Biochemist: How does the starting minibinder sit on its target, the TP901-1 family phage major tail protein?

Target: MAILTANGVALPAPVSIKTDDEIIWSSNTGRVANGDMEGDVVKEKKTLTIEWGILQNTEMEKIENNVIAGYFPLIFDGGGGAGFTIESYRGTLSEEHIGTLDDDIYWYKKATVKIVQK

Starting design: SLEALFREIAERLKRFVRKKFPEKEAEERIEQMRSGSIGAMMRVFSEARNKARNISNEEFLMINDLLFEYLDRM

In silico complex, binder last:
């Protein structure tokens, strides 16, 4: 069971996942004359910052092919009841290369991406 | 030395593989690493990592860090 699934495909196991939950307030939100905060919460919006360590090309392809430009579903399943599903888009996918080794497989040292809830 | 670092990585990976694979499959992967090939070791690591459910698995992270060190010195 994979901890991250994008577009229905299990991603390689990451080394780090950071989740930020941002509260999105309506534009009419602000302090009023008595100093209280007034306004409406529109929603909570998740942003995931994900890092992978060493990956072979076939694993990087799973990331590239499923963490796509545009919108895609992301499932987090941490086990023990921890998890969520979001409709999401990604920021820059950063990839640090190693290259081929003695078995003609192309390796990567690190990959990083930010995935943002729609 | 690089030889000593390789052996340390291999021993840790052997233990990790035994935790993540059924006994027969684990021994097959351990046998692949006996060639002394860094590529074989990296492939075995990749396969074992993909069995992991928990990103905070201490052994996985340790092996990943040691591989970074080996690759930097290679």
């Amino acid at each position: 069971m994979a901890i991250l699934t994008a577009n229905g495909v299990a991603l390689p196991a990451p080394v780090s996942i950071k989740t930020d939950d941002e509260i999105i307030w309506s534009s009419n939100t602000g302090r009023v004359a008595n100093g209280d905060m007034e306004g409406d919460v529109v929603k909570e919006k998740k942003t995931l910052t994900i890092e992978w360590g060493i990956l072979q090309n076939t694993e990087m392809e799973k990331i590239e092919n499923n963490v796509i430009a545009g919108y895609f579903p992301l499932i987090f399943d941490g086990g023990g009841g921890a998890g969520f599903t979001i409709e999401s888009y990604r920021g820059t996918l950063s990839e640090e290369h190693i290259g081929t080794l003695d078995d003609d497989i192309y390796w990567y040292k690190k990959a990083t991406v930010k995935i943002v809830q729609k | 030395s690089l030889e000593a670092l390789f052996r340390e990585i291999a021993e840790r990976l052997k233990r990790f593989v035994r935790k993540k694979f059924p006994e027969k499959e684990a021994e097959e992967r351990i046998e692949q690493m006996r060639s002394g090939s860094i590529g074989a070791m990296m492939r075995v690591f990749s396969e074992a990592r993909n069995k992991a459910r928990n990103i905070s698995n201490e052994e996985f992270l340790m092996i990943n860090d040691l591989l970074f060190e080996y690759l930097d010195r290679m």

Structural biologist: Every structure and outcome here is computed, with none measured. Binder helix 3 lies against target I54, L101 and W107, with polar links to Q56, E59, D102 and D103. The following loop reaches the target's N-terminal stretch, and helix 4 meets target V15, I54 and K109.

Biochemist: What does the binder mutation D72G do in the first round?

Structural biologist: D72, on helix 4, forms a salt bridge with target K109. Predicted affinity is about the same with glycine, so the parent sequence, our best so far, stays. G72 has no steady contact, suggesting the bridge adds little.

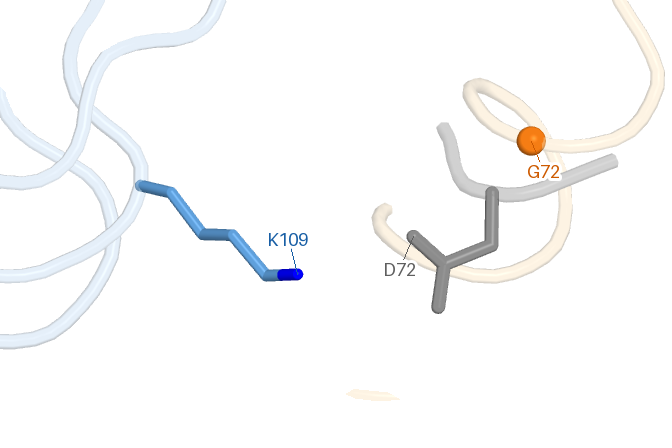
D72G beside target K109, with the old side chain gray, the new residue orange and target residues blue. Here and below, any dashes link polar atoms that lie close in one sampled model; the text goes by what most predictions agree on, which may be fewer bonds.

Biochemist: And F68S, a turn away?

Structural biologist: F68 rests against target I54 and K109. The mutant ranks higher and becomes the parent sequence. Serine only grazes both, while binder R49 gains contact with target L55. Perhaps the ring crowds this spot.

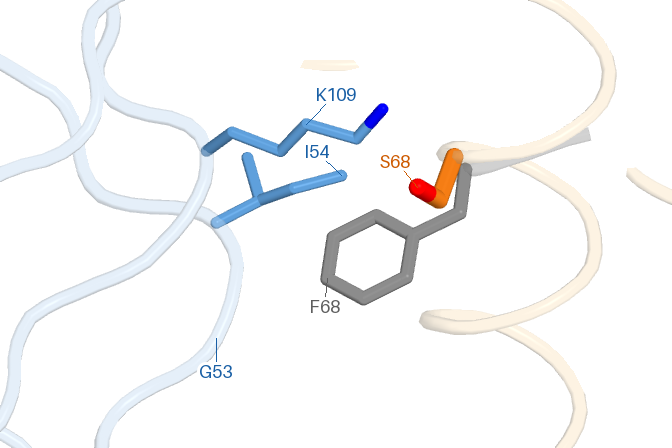
F68S with target G53, I54 and K109.

Biochemist: What about I55P, in the loop?

Structural biologist: I55 touches target I3, S16 and I17. Predicted affinity is higher, and proline is carried forward. It meets target I3, V15 and I17, and its ring may stiffen the loop against this hydrophobic patch.

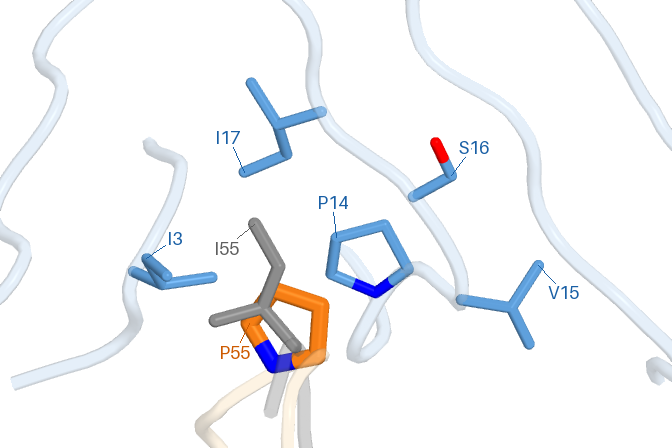
I55P with target I3, P14, V15, S16 and I17.

Biochemist: How does L61Y fare?

Structural biologist: L61, on helix 4, leans on target V15. Tyrosine is inferior by the score, so leucine stays. The ring also meets V15, leaving the drop unexplained by contacts.

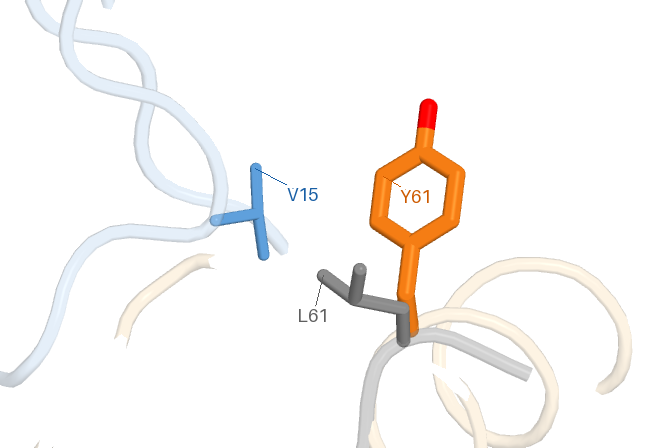
L61Y beside target V15.

Biochemist: What if I38L, S46N and L67S come together?

Structural biologist: I38 touches target L101, and L67 target I54. S46 hydrogen-bonds to target Q56 and E59 while resting on W107. The combination ranks far lower and is dropped. L38 keeps its partner, but N46 loses the Q56 bond and S67 scarcely reaches I54. Either loss could matter; neither is isolated.

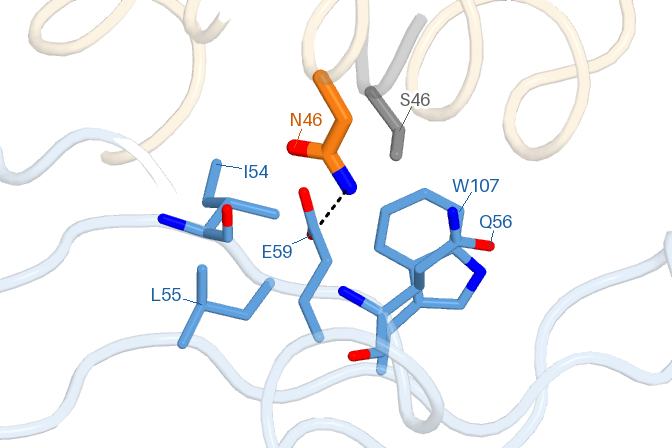
S46N with target I54, L55, Q56, E59 and W107.

Biochemist: And G39Y with L71W and D72T?

Structural biologist: The G39 backbone hydrogen-bonds to target D102, L71 touches target I98, and D72 pairs with target K109. Predicted affinity is much lower, so none is kept. Y39 spreads over target L101 to D103 and bonds to D102, but binder S37 loses its own D102 bond. W71 adds L101, and T72 loses the bridge. Tyrosine may disturb the close approach to that target loop, though the blame could be shared.

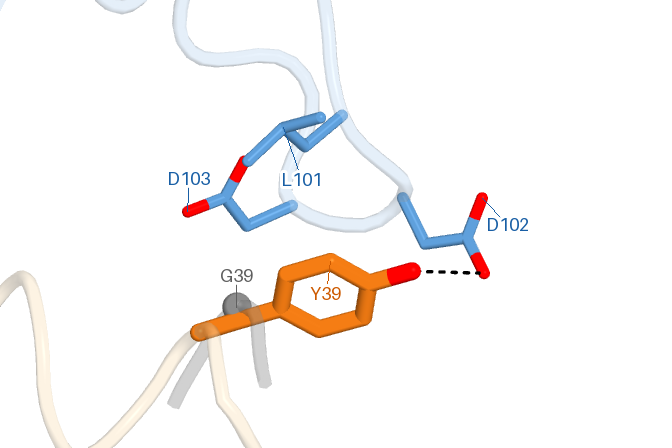
G39Y with target L101, D102 and D103.

Biochemist: Does F45Y change anything?

Structural biologist: F45, on helix 3, sits against target I54. The ranking hardly moves, and phenylalanine remains. Tyrosine keeps that contact, its hydroxyl apparently adding nothing useful.

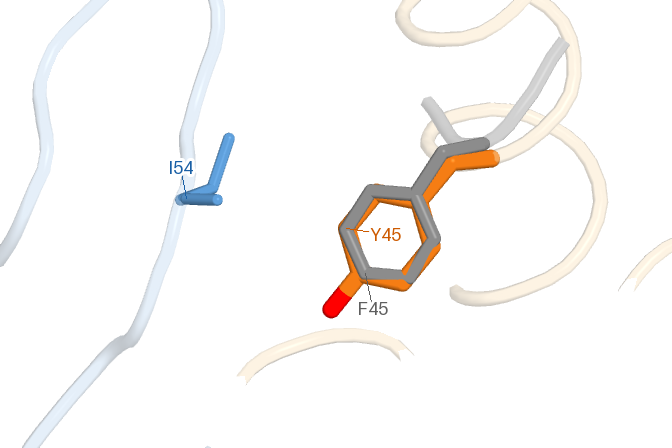
F45Y beside target I54.

Biochemist: What happens with L61K?

Structural biologist: This again replaces the leucine on target V15. It ranks lower and is set aside. Lysine only brushes target V15 and S16, and binder P55 loses V15. Taken with tyrosine, this suggests a preference for a moderately sized aliphatic side chain.

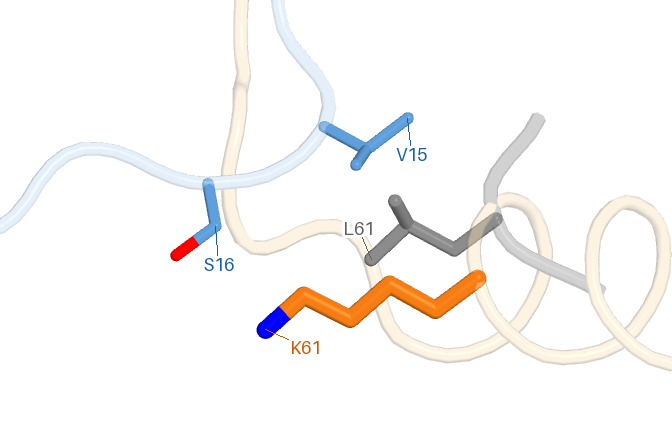
L61K with target V15 and S16.

Biochemist: And S68V?

Structural biologist: S68 lightly touches target I54 and K109. The two versions are about level by the score, so serine stays. Valine contacts both more fully, implying that a small side chain fits but extra packing earns little.

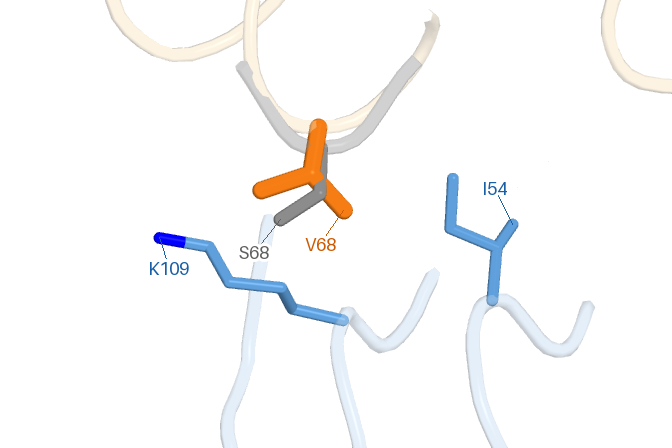
S68V with target I54 and K109.

Biochemist: What about reversing a charge with R53E?

Structural biologist: R53, in the loop, touches target M1 and A2 and hydrogen-bonds to the M1 backbone. Predicted affinity is essentially unchanged, as is the parent sequence. Glutamate merely skims target M1 and I3, so arginine's contacts look dispensable.

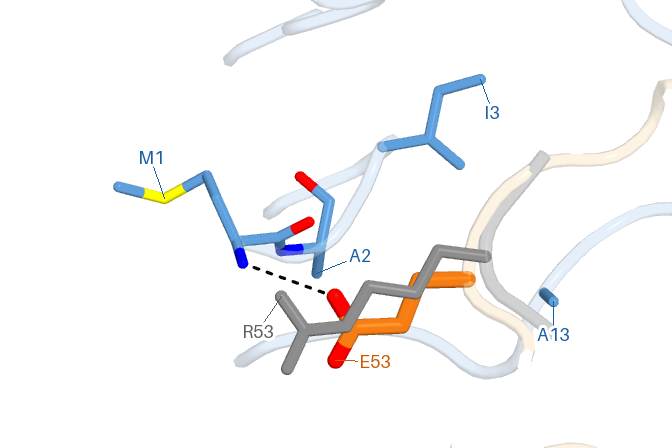
R53E with target M1, A2, I3 and A13.

Biochemist: How does M42I compare?

Structural biologist: M42, on helix 3, nestles among target I54, L101 and W107. Isoleucine is far inferior by the score, so methionine stays. The same partners remain, so they don't explain it. Possibly a beta-branched residue fits less well than flexible methionine.

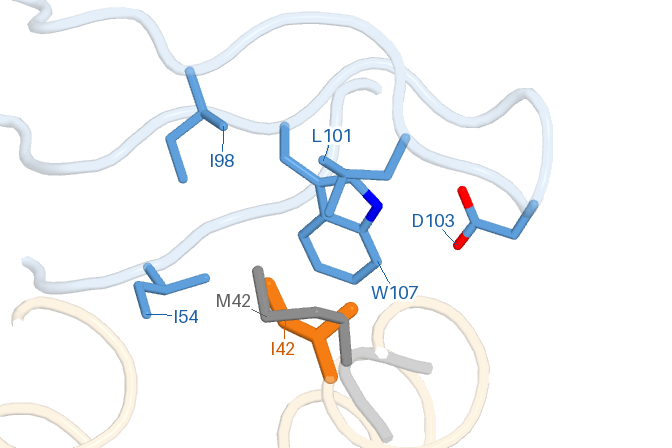
M42I with target I54, I98, L101, D103 and W107.

Biochemist: And R53F?

Structural biologist: It replaces the arginine lying along target M1 and A2. The mutant ranks lower and is discarded. Phenylalanine keeps only M1, without the hydrogen bond. Since glutamate loses that bond harmlessly, the ring itself may suit this loop poorly.

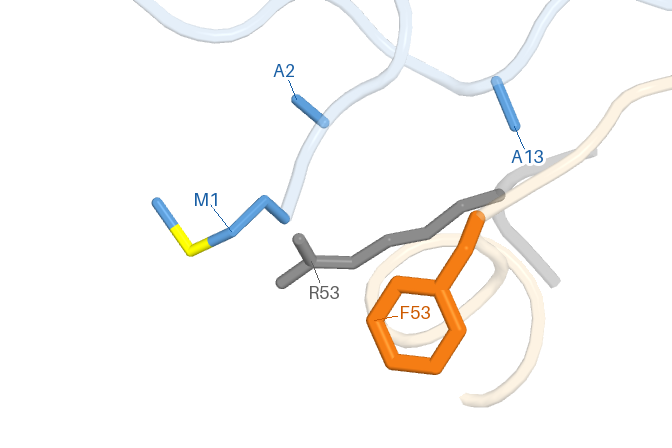
R53F with target M1, A2 and A13.

Biochemist: What comes of a round with G39N, N64E and L67I?

Structural biologist: G39 bonds to target D102, while N64 bonds to the backbone of target I54, a residue L67 also touches. Predicted affinity is far lower, and the parent sequence stands. E64 and I67 retain those interactions. N39 lies against target L101 to D103 without the backbone bond, binder S37 loses D102, and binder M42 loses I54. Crowding at position 39 is plausible but unproven.

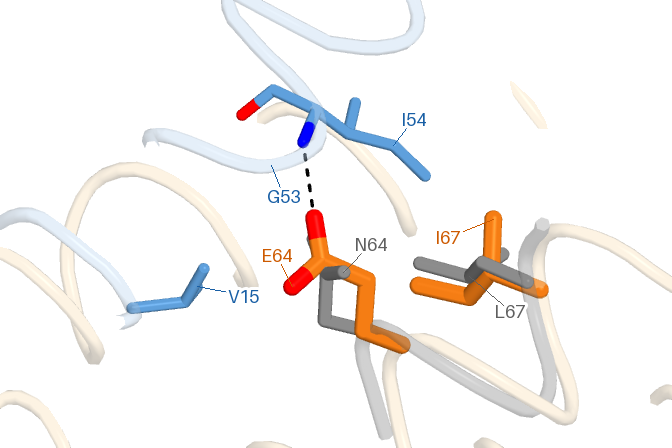
N64E and L67I with target V15, G53 and I54.

Biochemist: And M42V, S46I and L71W?

Structural biologist: M42 contacts target I54, L101 and W107, S46 bonds to target Q56 and E59, and L71 meets target I98. This set ranks far lower and isn't kept. V42 retains only W107, I46 trades its hydrogen bonds for contact with I54, and W71 adds L101. Lost packing and lost polar bonds may both contribute.

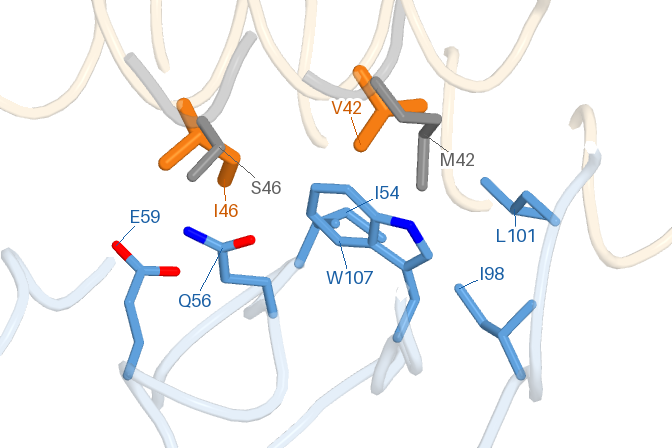
S46I and M42V with target I54, Q56, E59, I98, L101 and W107.

Biochemist: What does I38W do?

Structural biologist: I38, early in helix 3, rests on target L101. With tryptophan, predicted affinity is much lower, so isoleucine stays. W38 leaves L101 and only grazes target D102, probably because it is too large to fit.

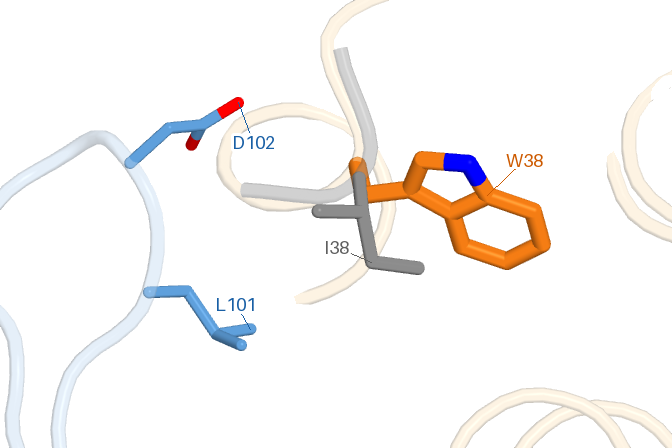
I38W with target L101 and D102.

Biochemist: And R43H?

Structural biologist: R43 forms a salt bridge with target D103 and touches I105. Histidine is inferior by the score and isn't adopted. It hardly reaches target I105 and W107. Shorter and mostly neutral, it loses the bridge, which likely explains the drop.

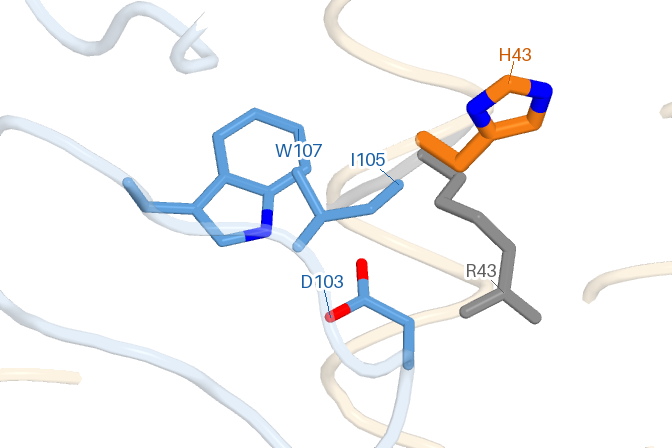
R43H with target D103, I105 and W107.

Biochemist: How about S46T, R53G and L71V?

Structural biologist: S46 bonds to target Q56 and E59, R53 contacts target M1 and A2, and L71 touches target I98. The trio ranks higher, giving a new parent sequence. T46 keeps the Q56 bond and lies against target E59 and W107, the glycine skims target I3 and A13, and V71 retains I98. Binder N50 gains hydrogen bonds to target E59 and the A13 backbone, though these also appear in lower-ranking variants. Helix 3 may sit better, but no single mutation can take the credit.

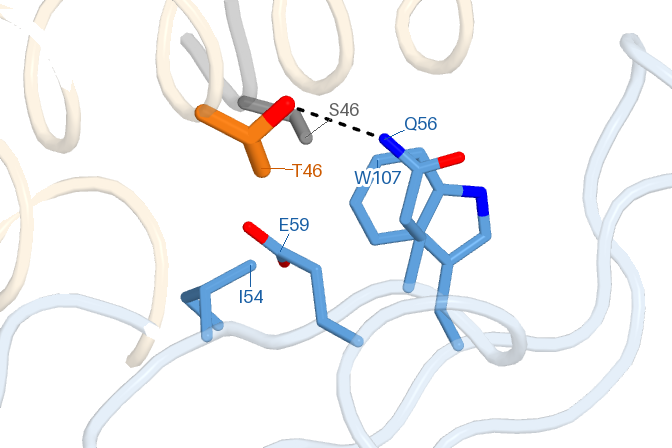
S46T with target I54, Q56, E59 and W107.

Biochemist: And G39R, T46L and S68W?

Structural biologist: G39 bonds to target D102, T46 bonds to target Q56, and S68 brushes target I54 and K109. By the score this is far inferior, and it is dropped. W68 gains packing and a bond to the K109 backbone, but L46 loses the Q56 bond, and binder positions 37 to 39 all lose their D102 bonds. Those losses probably outweigh the gains.

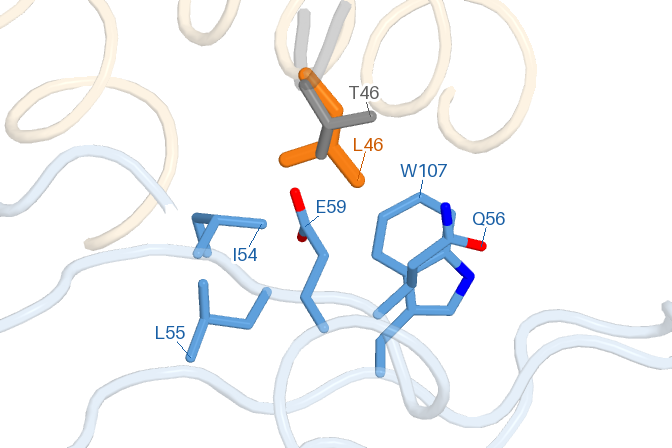
T46L with target I54, L55, Q56, E59 and W107.

Biochemist: Which design is best overall?

Structural biologist: The one carrying S46T, R53G, I55P, F68S and L71V. It ranks far higher than the start, and its interface is confidently predicted.

Final design: SLEALFREIAERLKRFVRKKFPEKEAEERIEQMRSGSIGAMMRVFTEARNKAGNPSNEEFLMINDLLSEYVDRM

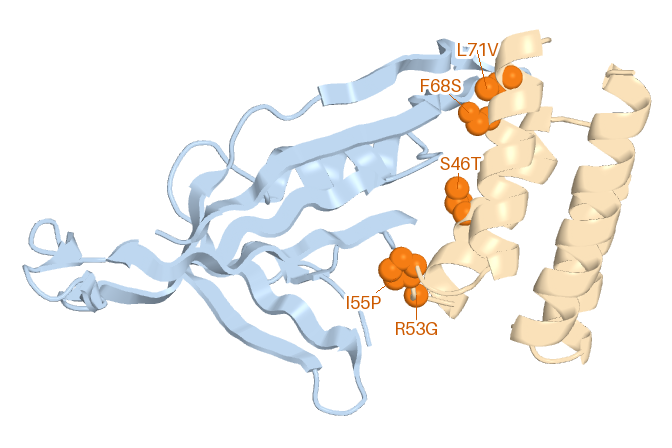
The final complex, with the target pale blue, the binder pale orange and side chains that differ from the start as orange spheres.

Biochemist: So what does this target want from a binder?

Structural biologist: The predictions favor a closely fitted helix 3: isoleucine at 38 against target L101, methionine at 42 among target I54, L101 and W107, and arginine at 43 for target D103. Judging only from combined mutations, they also favor glycine at 39 beside target D102 and a small hydroxyl residue at 46 facing target Q56. Binder R49 and N64 bond to the target I54 backbone, though neither is varied alone. Around target V15, proline at 55 and leucine at 61 do best, while position 68 prefers a small residue.

They argue against bulk at 38 and probably 39, beta-branching at 42, histidine at 43, phenylalanine at 53 or 68, and tyrosine or lysine at 61.